The target was a fimbrial-type adhesion domain-containing protein from Winslowiella.

Target sequence: MVMLYAAGVQAEIIMDGGEINFTGRVVSQPCVVAPDSADIDVDMGRISKQDLLQNGKSQTKNFSIRLTNCNTSTVQSVRVTFSGNEDSKLPGRLDITGDADGAAIRLLNQDGSAIIINNPAQGIPLNDGENTLNFGAYLEAQPATELVTGNYAASANFILSYQ

Starting binder: QNFFDFLAEEIKKSGGKEDYEKYPYEITFYAPDPNKYSAEELIKKVKERNEEYKKKIKEVLKKAKQ

Modelled complex:
């Protein structure tokens, strides 16, 4: 059963369409996602049941998305949207698959504030050239739910919006 | 309003200039059990399950270019 995602966008910025320029694949892009950031694997490490029971969450694992060849002449910031299956008991968290149960993945902006999946994260100011977008992730115990340890994985997609 | 409508609106606002050959980008979080699976096997299984979702995103991207 696929959880229904209601990606509510309350604010709308109306842009008359930009010109699509196909002279060179990246010549008209605000940034280019670095090849090693196009498919990211994050090793969450072995997570202690004791940590989850005592603290409600695991230690945070940091990860980054690298952008190259950024041109800030027309845009000044970027928002990342992490899209995936939302946890049934913890709103805004990413559902996990595997032998583990009773927990979900919380994504974090660089300042430690919560990311709500299927919604844009905080905007990040861009500089010309290279930019590194820093995020965090931890496993979070569901409230009033039996925690089952074991392997797990979760997959999401990410999308960049420039402002 | 569903996520795909939101995505289509965001792409139109940015002018539809994203490199569609590598879109959508993917991220996988994992914690393998060292007694059961290698990390590669677990990652592969989760990515295979995500393929239908990626196809839907690619359809939205294709429509946004029109």
């Amino acid at each position: 059963m696929v959880m229904l995602y209601a990606a509510g966008v309350q604010a709308e910025i109306i842009m008359d369409g930009g010109e699509i320029n196909f002279t060179g694949r990246v010549v008209s892009q605000p940034c280019v996602v670095a090849p090693d950031s196009a498919d990211i694997d994050v090793d969450m490490g072995r997570i202690s049941k004791q940590d989850l029971l005592q603290n409600g969450k695991s230690q945070t694992k940091n990860f980054s998305i690298r952008l190259t060849n950024c041109n800030t002449s027309t845009v000044q910031s970027v928002r990342v949207t992490f899209s995936g299956n939302e946890d049934s008991k913890l709103p805004g968290r990413l559902d996990i698959t595997g032998d583990a149960d009773g927990a979900a993945i919380r994504l974090l902006n660089q300042d430690g504030s919560a990311i709500i999946i299927n919604n844009p994260a905080q905007g990040i100011p861009l500089n010309d050239g290279e930019n590194t977008l820093n995020f965090g992730a931890y496993l979070e115990a569901q409230p009033a739910t039996e925690l089952v340890t074991g392997n797990y994985a979760a997959s999401a997609n990410f999308i960049l919006s420039y402002q | 309003q569903n996520f795909f409508d939101f995505l289509a609106e965001e792409i139109k606002k940015s002018g539809g200039k994203e490199d569609y050959e590598k879109y959508p980008y993917e991220i996988t979080f994992y914690a393998p059990d060292p007694n059961k699976y290698s990390a590669e096997e677990l990652i592969k299984k989760v990515k295979e399950r995500n393929e239908e979702y990626k196809k839907k995103i690619k359809e939205v991207l294709k429509k946004a270019k029109q």

All structures here were modelled, so every effect on binding is a prediction rather than a measurement.

Step 1 introduced F29W/Y30H/A31G/K54Q into the starting binder, the initial template, and predicted affinity was far lower. The variant could not be placed reliably on the target. Binder residues 29 to 31 belonged to a strand that paired with the target's backbone, and F29 filled a hydrophobic pocket lined by target V42, M44, F63, L94, I105, L107 and A137. Tryptophan may have crowded that pocket, or glycine loosened the strand, but the four effects could not be separated.

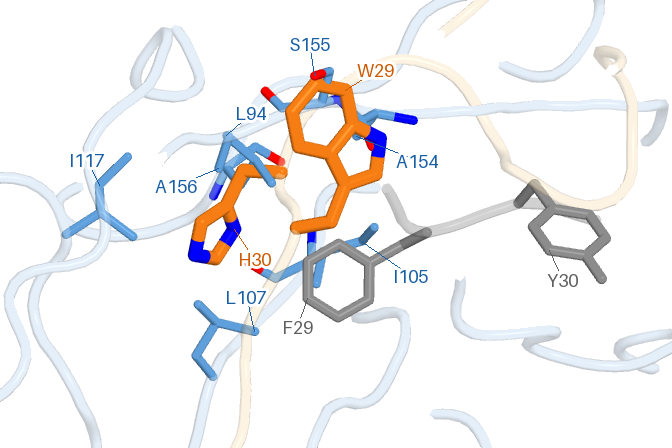
F29W and Y30H near target L94, I105 and L107, with old side chains gray, new ones orange and target residues blue. These views use one predicted model apiece and draw its polar contacts as dashes; the discussion ignores those that don't recur across predictions.

Step 2 tried E26S alone on the same strand, and predicted affinity decreased. Serine kept the backbone hydrogen bonds to target A38 and I40 and removed a negative charge beside target D39. However, the glutamate's hydrogen bond to target S155 was lost, as was binder I43's contact with target D41. Those losses apparently outweighed the relief of repulsion and a few new contacts made by neighbouring residues.

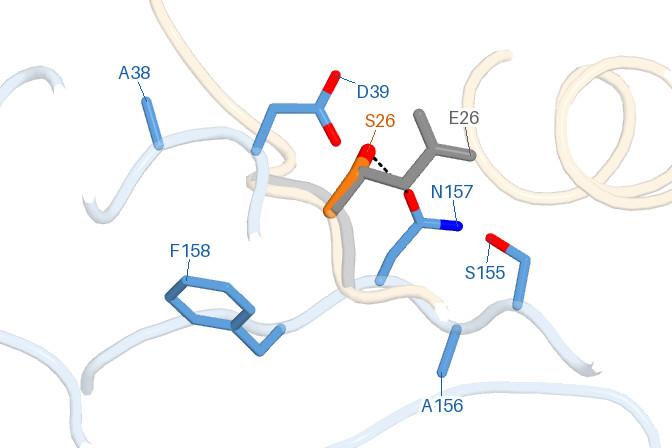
E26S with target A38, D39 and S155.

In step 3, L7H/E18G/Y25H/A31H was strongly disfavored by the calculation, and no dependable complex emerged. In the template, L7 of the first helix lay against target I159, while Y25 and A31 anchored the strand's ends, one on target V33, A38 and F158 and the other on target Y152. Polar histidines may have suited these largely nonpolar surfaces poorly.

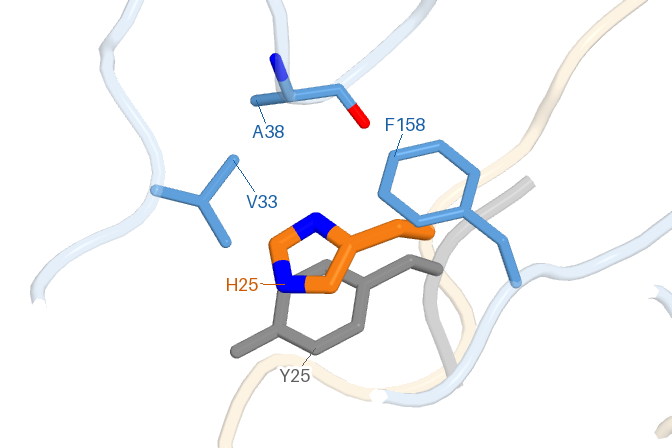
Y25H with target V33, A38 and F158.

Step 4, N50S, was predicted to weaken binding. From the binder's second helix, N50 had rested on target S155 and hydrogen-bonded to target N157. The shorter serine perhaps could not span that gap, although the variant's position was too uncertain to tell.

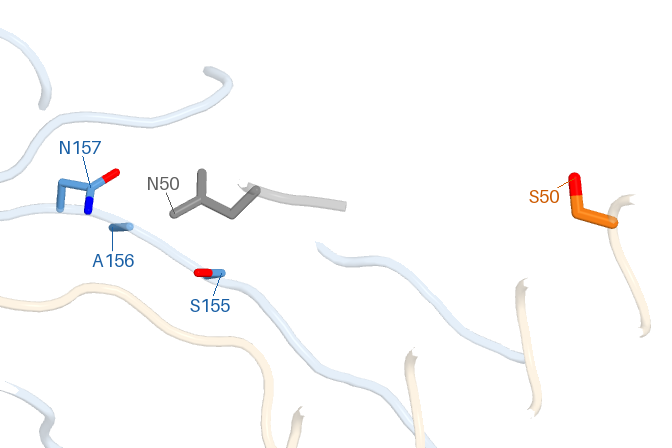
N50S beside target S155, A156 and N157.

With Y25W/E26L/N50L/K65F in step 5, the modelled interface deteriorated sharply. No clear binding mode remained. Leucines could not reproduce the side-chain hydrogen bonds from E26 and N50 to target S155 and N157, and tryptophan demanded more room beside target V33 and F158. Any of these might have contributed, whereas K65 had made no consistent contact.

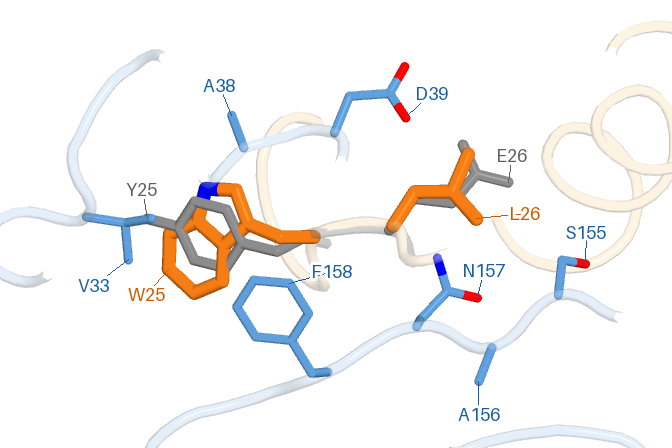
Y25W and E26L among target V33, D39, S155 and F158.

Step 6 combined D19I/P32I/P34G/I57Y, and predicted affinity was far higher. In the loop before the binder's strand, D19 had only grazed target Q29, but I19 lay against target P30 and formed a backbone hydrogen bond with target Y162. The binder shifted, and its unchanged E18 gained a salt bridge to target R79 and contacts with target S161 and Q163. On the second helix, position 57 moved from target N157 to I159, while loop positions 32 and 34 stayed marginal.

Some contacts disappeared, including the salt bridge from binder K36 to target D99. The newly anchored loop plausibly more than compensated, though no single mutation could be credited. This variant became the template.

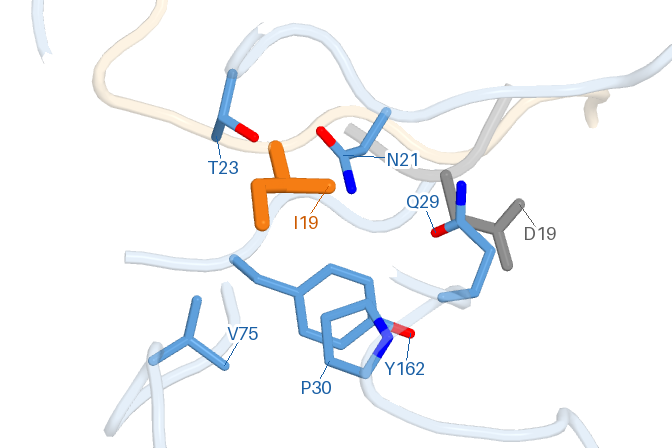
D19I with target Q29, P30 and Y162.

For step 7, E18R/I19T/K47D/K65Y, predicted affinity fell steeply, and the model found no convincing placement. Two mutations reversed charges in salt bridges: binder E18 had paired with target R79, and K47, on the second helix, with target D39 and D41. Both attractions would probably have become repulsions. Threonine also offered less nonpolar surface to target P30.

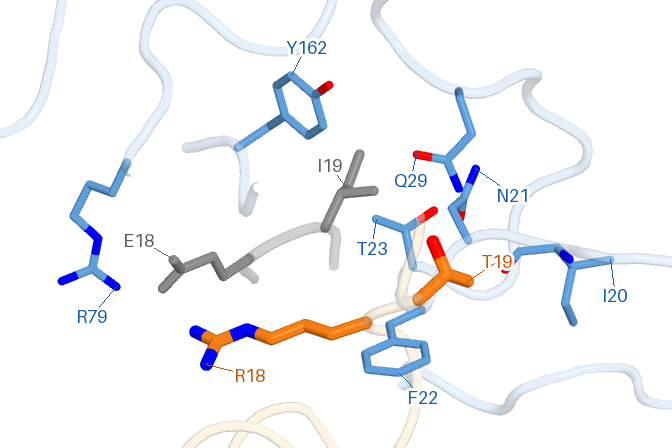
I19T and E18R near target Q29, R79 and Y162.

Step 8, I19Y/E21Y/F29Y/V46A, was predicted to weaken binding greatly. The complex was too uncertain to inspect, but every mutation altered a contact. Binder I19 and E21 had held the loop along target P30, L160 and Y162, and V46 on the second helix had covered target A153 and S155. Tyrosine at position 29 also brought a hydroxyl to the hydrophobic pocket.

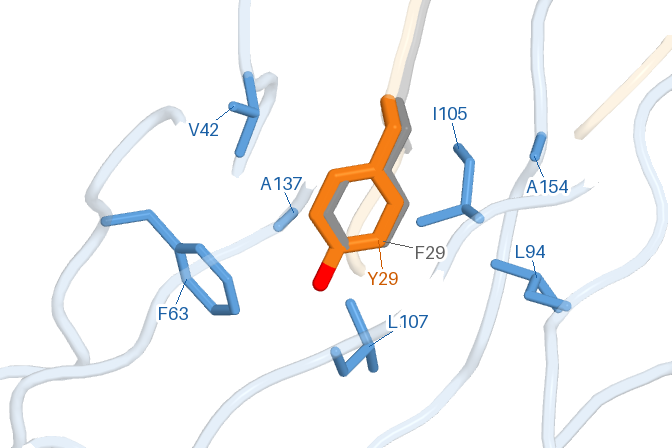
F29Y with target V42, F63, L94, I105 and L107.

The calculation heavily disfavored F3M/E18Y/K22L/Y57L in step 9. The binder settled in a shifted position, where Y18 still hydrogen-bonded to target R79 but could not form a salt bridge. On the first helix, F3 had touched target T81, S83 and N118, whereas methionine kept only S83. L22 and L57 lost their predecessors' contacts with target E19 and I159, respectively. The cost was probably spread over several sites.

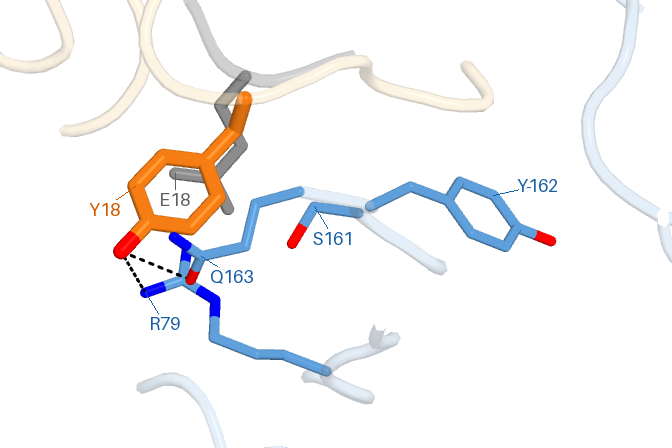
E18Y with target R79, S161 and Q163.

Step 10 made P24V/E26K/D33G/L42I, and predicted affinity was much lower, with no trustworthy arrangement of the two chains. Lysine might have been expected to complement target D39, but any such benefit was hidden. Glycine removed the salt bridge from binder D33, in the loop after the strand, to target R46. Isoleucine changed the shape of a helix residue fitted against target T97, G98 and N151 to A153. P24 had made only faint contact.

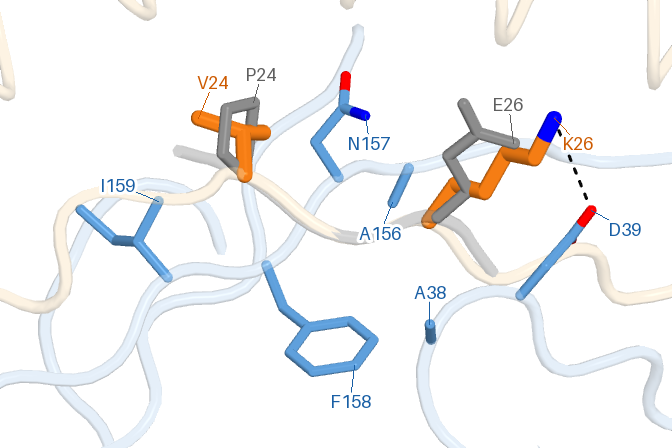
E26K and P24V near target D39, N157 and I159.

In step 11, K17I/K22R/F29L/A31V caused a large decrease in predicted affinity. The binder's placement was unresolved. Leucine may have underfilled the pocket occupied by F29, and valine may have crowded target Y152. Of the two loop lysines, K17 had scarcely reached the target and K22 had touched target E19, but their share of the effect was unknown.

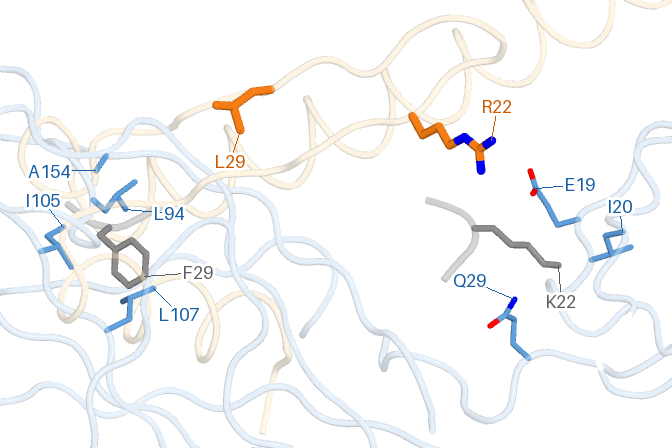
F29L and K22R with target E19, L94, I105 and L107.

The modelled interface deteriorated badly in step 12, with F3W/F6Y/Y30W/K65D, leaving no reliable structure. Three aromatic contacts had been enlarged at once: binder F3 on target T81, S83 and N118, F6 on target P120, and Y30 across target D41 to D43 and A153. These surfaces may have had little room for extra bulk.

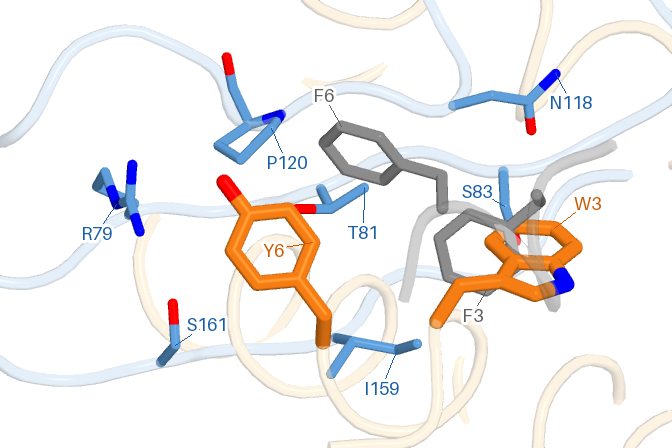
F3W and F6Y near target T81, S83, N118 and P120.

Step 13 isolated F29Y, and predicted affinity dropped drastically. One added hydroxyl was enough to leave the binder without a well-defined position. The nonpolar pocket probably offered it neither space nor a hydrogen-bond partner to replace water. This mutation alone could have accounted for step 8, and together with the tryptophan and leucine variants it suggested a need for phenylalanine's particular size and chemistry.

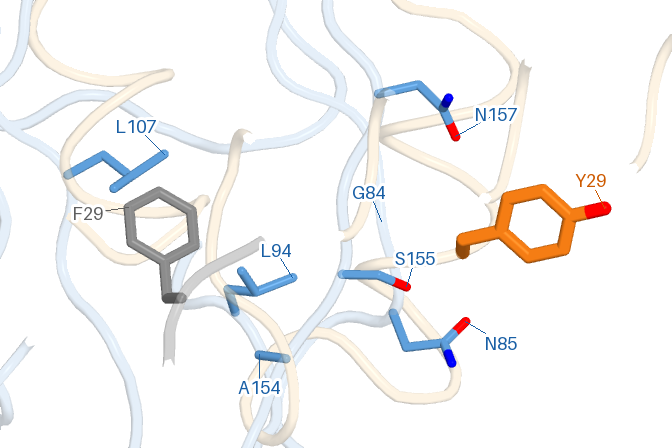
F29Y with target L94, L107 and A154.

Step 14 applied I19V/G34S/Y53H/Y57F, which was predicted to weaken binding substantially. Binder V19 lost the contacts with target P30 and Y162, and E18 lost those with target R79, S161 and Q163. On the second helix, H53 gave up tyrosine's hydrogen bond to target S83, although F57 still lay on target I159. A new salt bridge from binder R49 to target D95 did not compensate. Release of the loop was a likely cause, but valine was not tested alone.

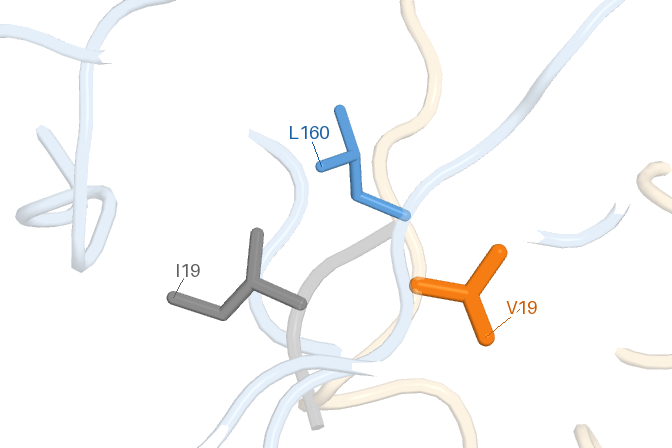
I19V with target L160.

Step 15 returned to E26S, now on the step 6 template, and predicted affinity increased. In this background the glutamate had no hydrogen bond to target S155 to lose, yet still sat near the like charge of target D39. Serine removed that repulsion, preserved the backbone pairing and hydrogen-bonded to target N157, while binder A31 gained contact with target G45. This probably explained the contrast with step 2: a mutation's value depended on what the old side chain was doing. The variant became the template.

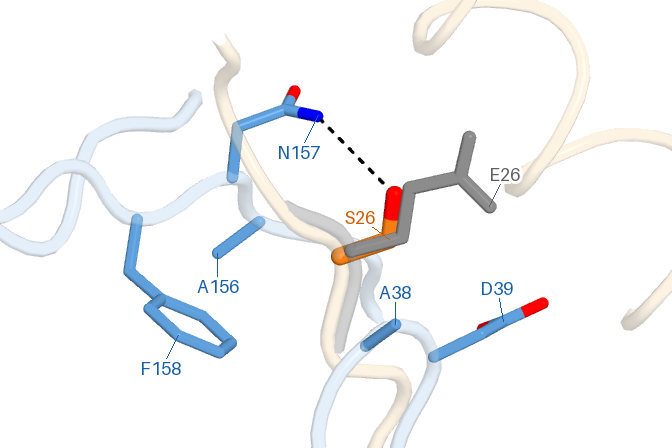
E26S with target A38, D39 and N157.

In step 16, R49E on the second helix was disfavored by the calculation. Arginine had lain on target S155 and hydrogen-bonded to target N157, whereas glutamate merely brushed target N85 and S155. Binder N50 also lost its hydrogen bond to target N157, though it stayed in contact. The shorter, acidic side chain seemed unable to sustain this polar network.

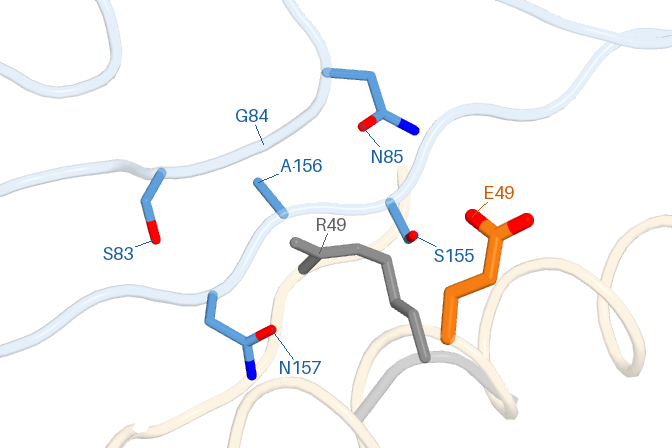
R49E near target N85, S155 and N157.

The best design was the step 15 template, carrying D19I/E26S/P32I/P34G/I57Y. Its interface was modelled with confidence, and its predicted affinity was far higher than that of the starting binder.

Final binder: QNFFDFLAEEIKKSGGKEIYEKYPYSITFYAIDGNKYSAEELIKKVKERNEEYKKKYKEVLKKAKQ

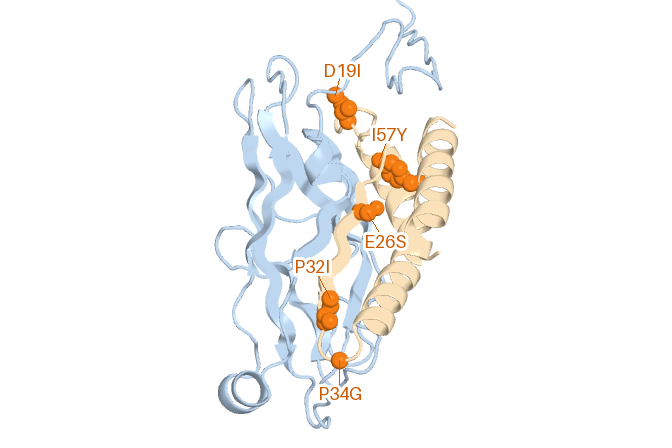
The final complex, with the target pale blue, the binder pale orange and the side chains that differ from the start as orange spheres.

Overall, the predictions favored a binder strand, residues 25 to 31, paired between target A38 to M44 and Y152 to F158. It carried hydrophobic I27 and F29, flanked by aromatic Y25 and Y30 and small A31. Serine was preferred at position 26 where glutamate had no hydrogen bond to offset its nearness to target D39. The preceding loop fared best with acidic E18 facing target R79 and hydrophobic I19 on target P30.

On the helices, the favored design had aromatic F3, Y53 and Y57 on the target's surface, basic K47 opposite target D39 and D41, and R49 and N50 hydrogen-bonding to target N157. The clearest things to avoid were a hydroxyl in the F29 pocket, glutamate at position 49 and serine at position 50. Reversing salt-bridge charges and enlarging fitted aromatics were also disfavored, though only in combination with other mutations.